# Minibinder mutations at the interface with PtpB

The target was the low molecular weight protein-tyrosine-phosphatase PtpB from Staphylococcus epidermidis.

Target sequence: MKIIFVCSGNTCRSPLAESIAKSLLPHDSIASRGLFAVEGQAISKESLELIHKYDLPEPSRAQAFHIDDLDADIILTMTQAHKDLIFSMYGRQSNVFTLNEYVGDTQEIDDPFGGSFDVYEQTYTKIYDLVDKIKFKHE

Starting binder sequence: MTERERAEELMRAAREGARRLVRSPSTEPEGYREFARVSAEMRQLSDPELYAQVAEAAARAFEQAIEELARRQ

Predicted complex (target, then binder):
């Protein structure tokens, strides 16, 4: 399946989700996007450190969300507000979910930006737990 | 309108969208109209520094509005 993770800048949360999913879902096509991304921007230092700490595949550099991305099989946003913003931009879409709702969890993924490395690691752990649950939806 | 003036207008629009969202929380697409416009129109900026400034300001305004709403719950 083609799965796209979405946040605001595509430098903190969705790159972590991309790297984790590339590791846990090796047979799926994984990408990430940002609704306010600067094309080509490097991911945050903290997110890169986590990717290296856990020996994960490196994500792509920041890419803006485009209408062609709606052709993905599933789009998973970090928060409800990102989902609502996609609907504001493109109308209602049947393949867009928050990551947490897709796997039956109630807590969305807060922005770690400006936080300590510990805050980023808590975000990593939350994303890992949610992404790990995706495989039970696809069986 | 110069690209700098356009970029400044987009950053103002993002801040207004943030204030609107905090004042009147919404799950309807209409509640996100300013952010949707800013996301689409910032891509028309040819100056990469102005593009980056608008993108960073819009992302920050958006995320700060979400954080403020969460604090009020």
């Amino acid at each position: 399946m083609k799965i796209i993770f979405v946040c605001s800048g595509n430098t903190c949360r969705s790159p972590l989700a991309e790297s984790i999913a590339k590791s846990l879902l090796p047979h799926d096509s994984i990408a990430s996007r940002g609704l306010f991304a600067v094309e080509g921007q490097a991911i945050s230092k903290e997110s890169l450190e986590l990717i290296h700490k856990y020996d994960l595949p490196e994500p792509s550099r920041a890419q803006a969300f485009h209408i062609d991305d709606l052709d993905a099989d599933i789009i998973l946003t970090m928060t409800q507000a990102h989902k609502d913003l996609i609907f504001s931009m493109y109308g209602r879409q049947s393949n867009v979910f928050t990551l947490n709702e897709y796997v039956g969890d109630t807590q969305e993924i807060d922005d770690p930006f400006g936080g300590s490395f510990d805050v980023y690691e808590q975000t990593y752990t939350k994303i890992y737990d949610l992404v790990d649950k995706i495989k039970f939806k696809h069986e | 309108m110069t690209e700098r003036e356009r970029a400044e207008e987009l950053m103002r629009a993002a801040r207004e969208g943030a204030r609107r969202l905090v004042r009147s929380p919404s799950t309807e697409p209409e509640g996100y109209r300013e952010f949707a416009r800013v996301s689409a129109e910032m891509r028309q900026l040819s100056d990469p520094e102005l593009y980056a400034q608008v993108a960073e300001a819009a992302a920050r305004a958006f995320e700060q509005a979400i954080e403020e709403l969460a604090r009020r719950q």

Each effect rests on how a structure prediction model rated the interface, so structures and outcomes alike are computed, not measured.

## Arginine 43 to valine, alanine 55 to tyrosine, alanine 59 to valine, phenylalanine 62 to tryptophan

This candidate scored far below the starting binder, which remained the parent sequence. Originally, the binder's Arg43 in helix 2 hydrogen bonded to the target's His66 and Phe65 backbone, while Phe62 in helix 3 nestled among the target's Phe36, Ala81, His82 and Leu85. Enlarging three side chains around the target's Phe36 may have crowded it, but the candidate could not be placed reliably enough to tell.

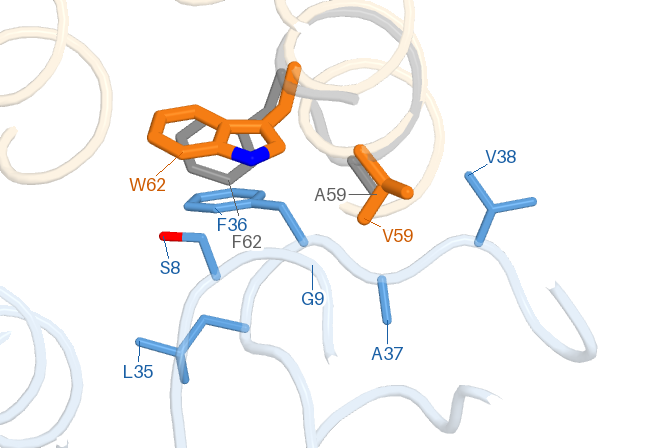
Phenylalanine 62 to tryptophan and alanine 59 to valine, with the old binder overlaid on the new pose, old side chains gray, new ones orange, and target residues including Ser8 and Phe36 blue. Each close-up shows one of several predicted models, with close polar atoms joined by dashes; a bond that most other predictions lack is treated as absent in the text.

## Threonine 27 to arginine, tyrosine 32 to glutamine, alanine 59 to asparagine, glutamate 63 to serine

Predicted binding was much weaker than for the parent sequence. The binder's Glu63 had formed a salt bridge with the target's Arg13 and hydrogen bonds to its Ser8 and His82; the short, neutral serine kept none of these. Binder position 32 also lost touch with the target's Ala81. Losing the carboxylate was a plausible cause, though it was not tested alone.

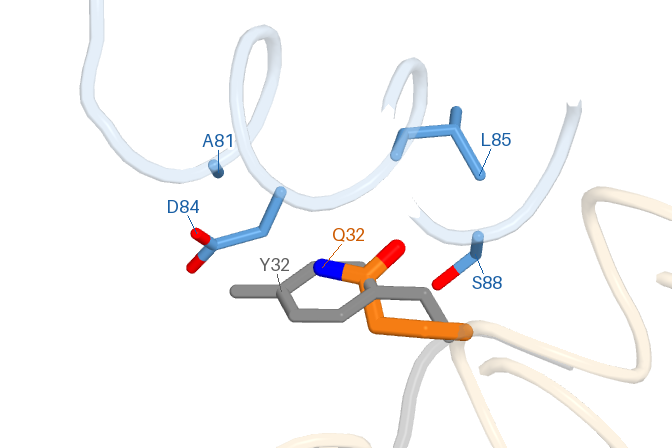
Tyrosine 32 to glutamine, beside the target's Ala81, Asp84, Leu85 and Ser88.

## Alanine 14 to leucine, serine 39 to valine, alanine 70 to arginine

Predicted binding improved, and this candidate became the parent sequence. In helix 3, Arg70 reached the target's Glu108 and Asp110, forming salt bridges where alanine had offered nothing. In helix 2, Val39 gave up serine's hydrogen bond to the target's Leu35 backbone but stayed against its Phe36 and Met89, suitably nonpolar neighbours. Either change could have helped, while Leu14 in helix 1 made no lasting contact.

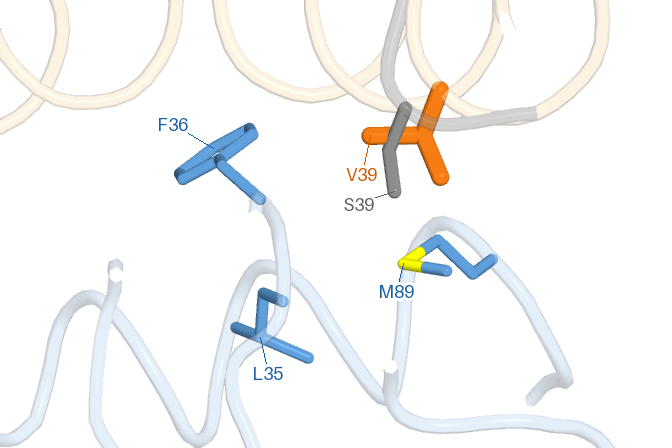
Serine 39 to valine, with the target's Leu35, Phe36 and Met89.

## Arginine 20 to leucine, isoleucine 66 to aspartate

The pair was predicted to boost binding and was carried forward. The contacts did not readily explain why. The binder's Leu20 lay off the interface, and Asp66 rested on the target's Ala81 as isoleucine had, while bringing a like charge near its Glu108. Elsewhere, the binder's Arg33 gained a backbone hydrogen bond to the target's Ser88.

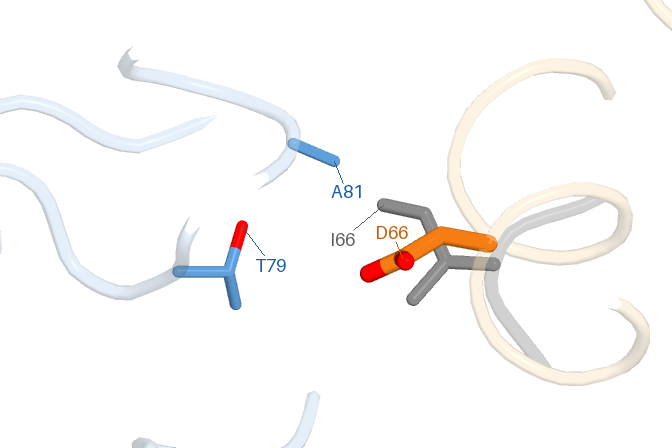
Isoleucine 66 to aspartate, near the target's Thr79 and Ala81.

## Phenylalanine 35 to isoleucine, arginine 43 to glutamine, arginine 60 to tryptophan

Predicted binding was essentially unchanged, so the parent sequence stayed. The binder's Ile35 preserved the hydrophobic contact with the target's Phe36 and Leu85. Gln43 lost arginine's hydrogen bonds to the target's Phe65 and His66, and Trp60 did not keep the contact with its Phe113. Both arginines therefore looked replaceable, although a new hydrogen bond from the binder's Asp66 to the target's Thr79 may have compensated.

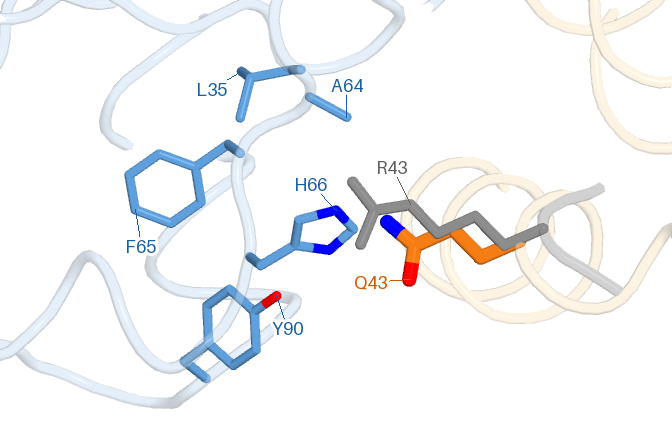
Arginine 43 to glutamine, with target residues including Phe65 and His66.

## Glutamine 64 to arginine, glutamate 67 to arginine

This candidate scored slightly below the parent sequence and was dropped. Neither helix 3 position had engaged the target consistently, and the new Arg67 only grazed the target's Asp111. The binder's Arg33 also lost its backbone hydrogen bond. Extra positive charge apparently offered little without a firm partner.

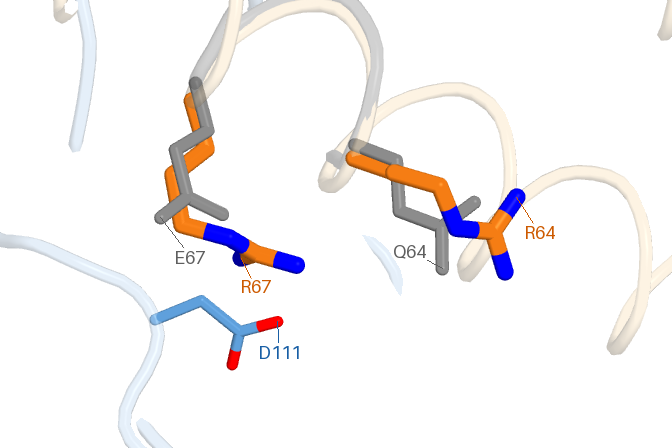
Glutamate 67 to arginine and glutamine 64 to arginine, with the target's Asp111.

## Alanine 59 to glutamate, glutamate 67 to arginine, leucine 69 to methionine

These helix 3 mutations scored about level with the parent sequence and were not kept. The binder's longer Glu59 retained alanine's contact with the target's Phe36 and extended to its Ser8. Arg67 and Met69 merely brushed the target's Asp111 and Ala81, respectively. Touching more of the surface brought no net predicted gain.

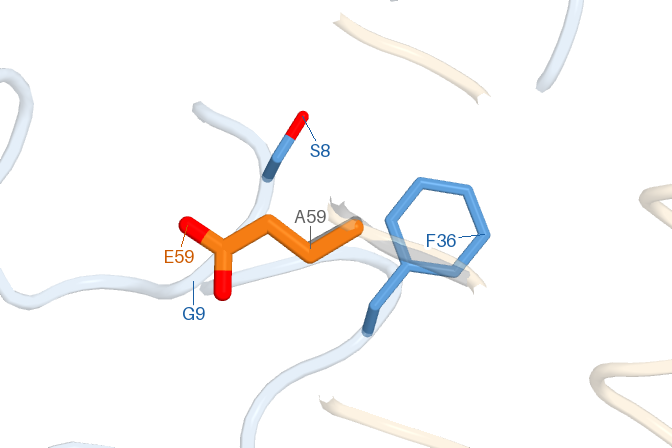
Alanine 59 to glutamate, beside the target's Ser8, Gly9 and Phe36.

## Leucine 14 to alanine, valine 39 to asparagine, alanine 59 to glutamate, glutamate 67 to arginine

Predicted binding hardly moved, leaving the parent sequence in place. The binder's Asn39 hydrogen bonded to the target's Leu35 backbone, and Arg67 formed a salt bridge with the target's Asp111. However, neither Asn39 nor Glu59 lay against the target's Phe36 as their predecessors had. Polar gains may have balanced lost packing, while binder position 14 remained outside the interface.

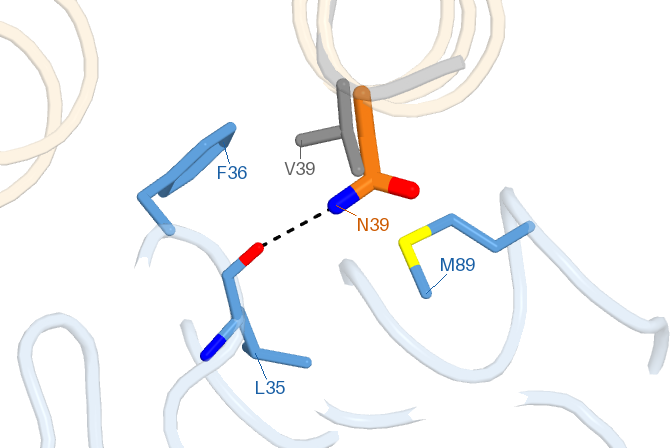
Valine 39 to asparagine, with the target's Leu35, Phe36 and Met89.

## Arginine 43 to threonine, alanine 52 to valine, arginine 60 to leucine, glutamate 63 to glutamine

This candidate was predicted to bind far more weakly and was discarded. Although similar in size to glutamate, the binder's neutral Gln63 lost the links to the target's Ser8, Arg13 and His82. Thr43 and Leu60 fell out of contact, while Val52 still met the target's Val38. Since both arginines had been replaced earlier without a net penalty, the missing charge at position 63 was the leading suspect.

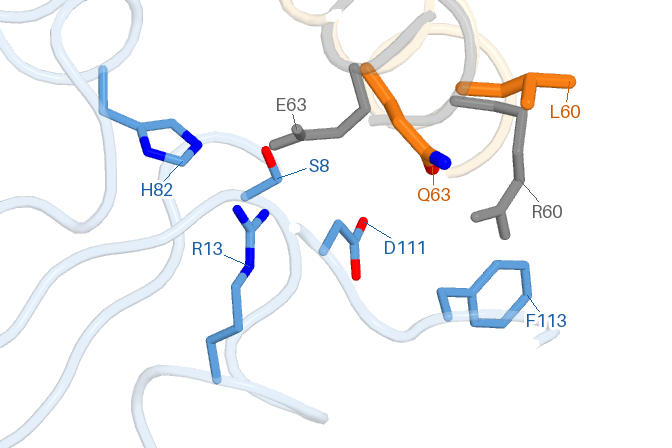
Glutamate 63 to glutamine and arginine 60 to leucine, with target residues including Arg13, His82 and Phe113.

## Tyrosine 32 to lysine, alanine 59 to tryptophan, glutamate 63 to threonine, aspartate 66 to asparagine

Predicted binding was sharply reduced, and the parent sequence stood. The binder's Trp59 spread across the target's Ser8, Gly9, Phe36 and Phe113 and hydrogen bonded to its Asp111. Lys32 gained a salt bridge with the target's Asp84 but surrendered tyrosine's contacts with its Ala81, Leu85 and Ser88. Thr63 lost the glutamate's polar network, and these losses probably outweighed the additions.

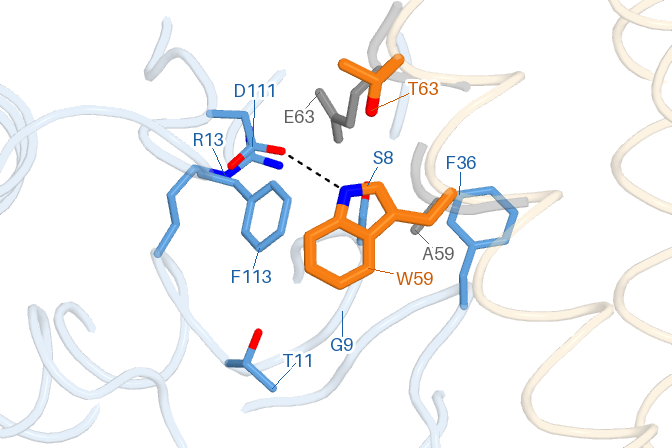
Alanine 59 to tryptophan and glutamate 63 to threonine, with target residues including Ser8, Arg13 and Phe36.

## Tyrosine 51 to arginine, alanine 52 to arginine, alanine 59 to serine, arginine 70 to alanine

The combination scored below the parent sequence and was set aside. Binder positions 52 and 59 kept their respective contacts with the target's Val38 and Phe36. What disappeared were Tyr51's hydrogen bond to the target's Ala37 backbone and Arg70's salt bridges, suggesting that helix 3 had lost support at both ends.

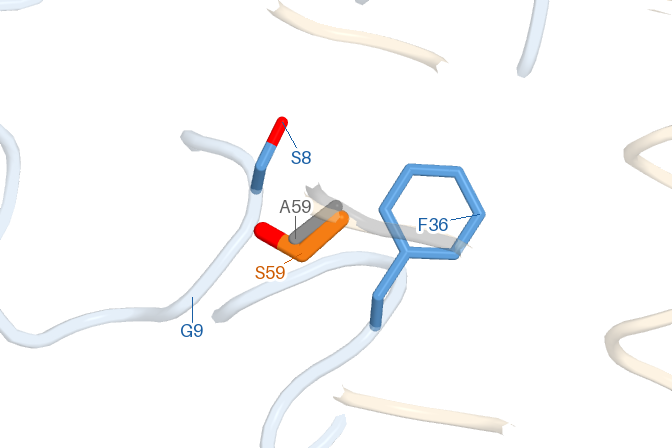
Alanine 59 to serine, near the target's Ser8, Gly9 and Phe36.

## Alanine 59 to glutamate, alanine 61 to serine

Together these were predicted to diminish binding, so the parent sequence was retained. The binder's Glu59 again touched the target's Ser8 and Phe36, an arrangement tolerated earlier. Position 61 had no persistent contact before or after, but neighbouring Phe62 came away from the target's His82. Serine favors helices less than alanine and may have unsettled this stretch.

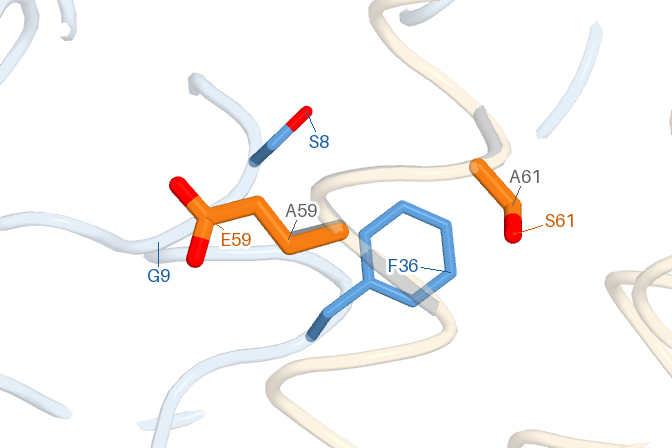
Alanine 59 to glutamate and alanine 61 to serine, with the target's Ser8, Gly9 and Phe36.

## Alanine 36 to tryptophan, tyrosine 51 to phenylalanine, alanine 55 to tryptophan, alanine 58 to methionine

This candidate scored far below the parent sequence and went no further. Previously, the binder's Ala36 had fitted against the target's Ser88 and Met89, while Ala58 and, more loosely, Ala55 had faced the target's Phe36. Bulky replacements may not have fitted, and Phe51 lacked tyrosine's hydrogen bonding hydroxyl. With no dependable model of this complex, the cause remained uncertain.

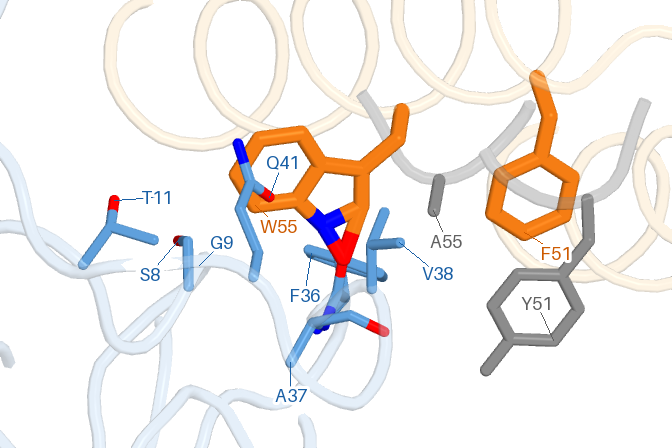
Alanine 55 to tryptophan and tyrosine 51 to phenylalanine, with target residues including Phe36, Ala37 and Val38.

## Valine 39 to serine, arginine 70 to alanine

Predicted binding was weaker with these two reversions, and neither was kept. The binder's Ser39 recovered its hydrogen bond to the target's Leu35 backbone but lost contact with its Met89, and Ala70 could not pair with the target's Glu108 and Asp110. Because a polar residue at position 39 had been tolerated in another combination, the salt bridges seemed the more important loss.

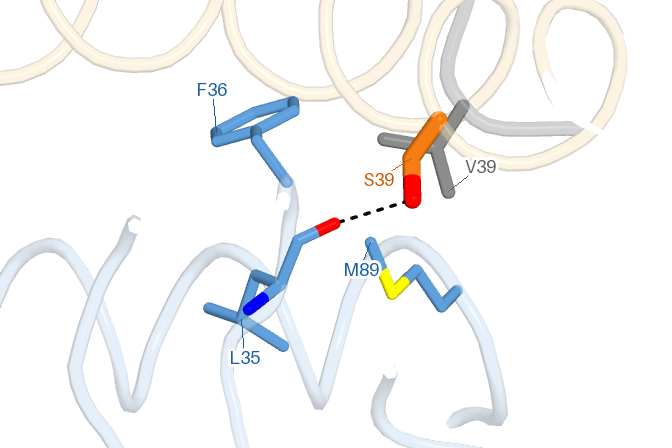
Valine 39 to serine, beside the target's Leu35, Phe36 and Met89.

## Valine 22 to alanine, serine 26 to glutamate, alanine 59 to glutamate, leucine 69 to methionine

This candidate was predicted to bind slightly more tightly and became the parent sequence. The binder's Glu59 added contact with the target's Ser8, and Met69 skimmed the target's Ala81, but both had done so earlier without a net benefit. Binder positions 22 and 26 stayed clear of the target, so the contacts left the small gain unexplained.

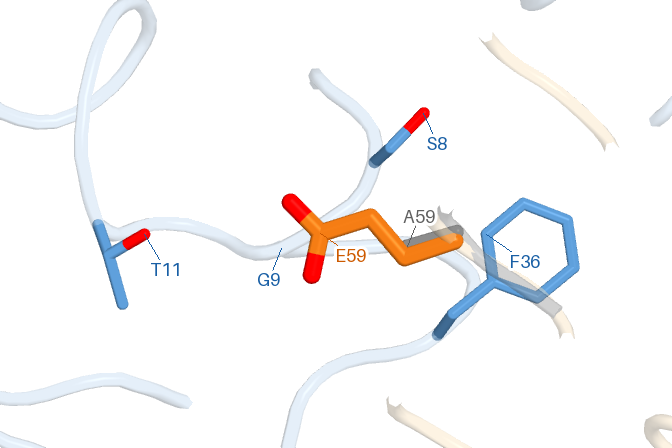
Alanine 59 to glutamate, with the target's Ser8, Gly9, Thr11 and Phe36.

## Leucine 21 to isoleucine, alanine 52 to glutamate, glutamate 59 to proline

Predicted binding was reduced, and the mutations were rejected. The binder's Pro59 kept contact with the target's Phe36 but not its Ser8, and proline, lacking a backbone amide hydrogen, may have strained helix 3. Charged Glu52 also met the target's nonpolar Val38 more loosely than alanine had. Binder position 21 remained off the interface.

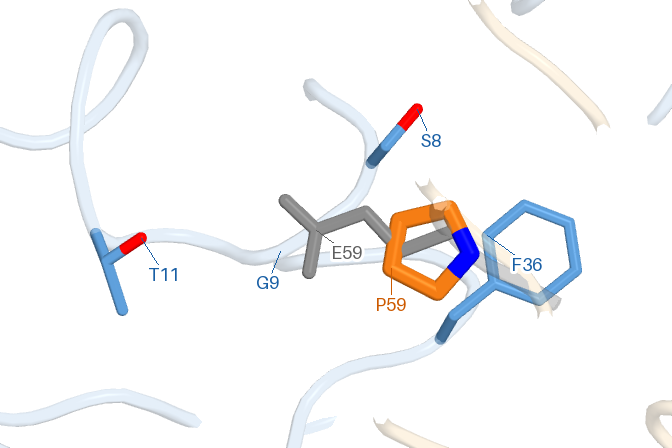
Glutamate 59 to proline, near the target's Ser8, Gly9, Thr11 and Phe36.

## What PtpB wants from a binder

The best design overall scored far above the start. It combined leucines at 14 and 20, alanine at 22, glutamates at 26 and 59, valine at 39, aspartate at 66, methionine at 69 and arginine at 70.

Final binder sequence: MTERERAEELMRALREGARLLARSPETEPEGYREFARVVAEMRQLSDPELYAQVAEAAERAFEQADEEMRRRQ

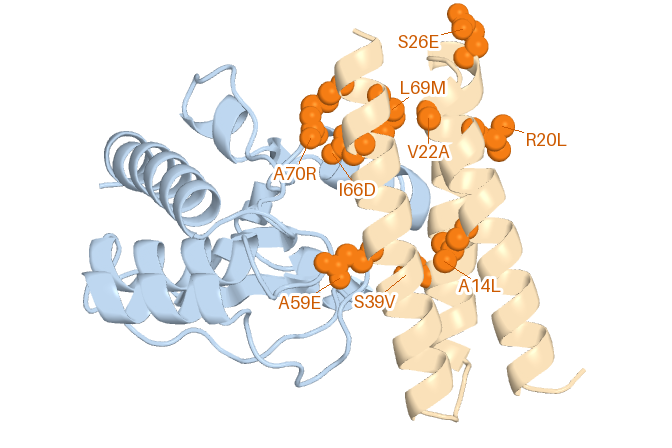
The whole final complex, with the target pale blue, the binder pale orange and side chains that differ from the start as orange spheres.

The predictions favored two charged anchors on binder helix 3: glutamate at 63, facing the target's Ser8, Arg13 and His82, and arginine at 70, facing its Glu108 and Asp110. Every candidate that replaced Glu63 scored far lower, although mutations always came in groups, so individual roles remain inferences.

The favored designs also covered the target's Phe36 and Leu85 with nonpolar or aromatic side chains at binder positions 32, 35, 39 and 62, and kept Tyr51 for its hydrogen bond to the target's backbone. Binder positions 43 and 60 appeared more forgiving, and 59 accepted alanine or glutamate. The predictions argued against removing either charged anchor, loading the small positions 36, 55 and 58 with bulky side chains, or putting poor helix formers in the middle of helix 3.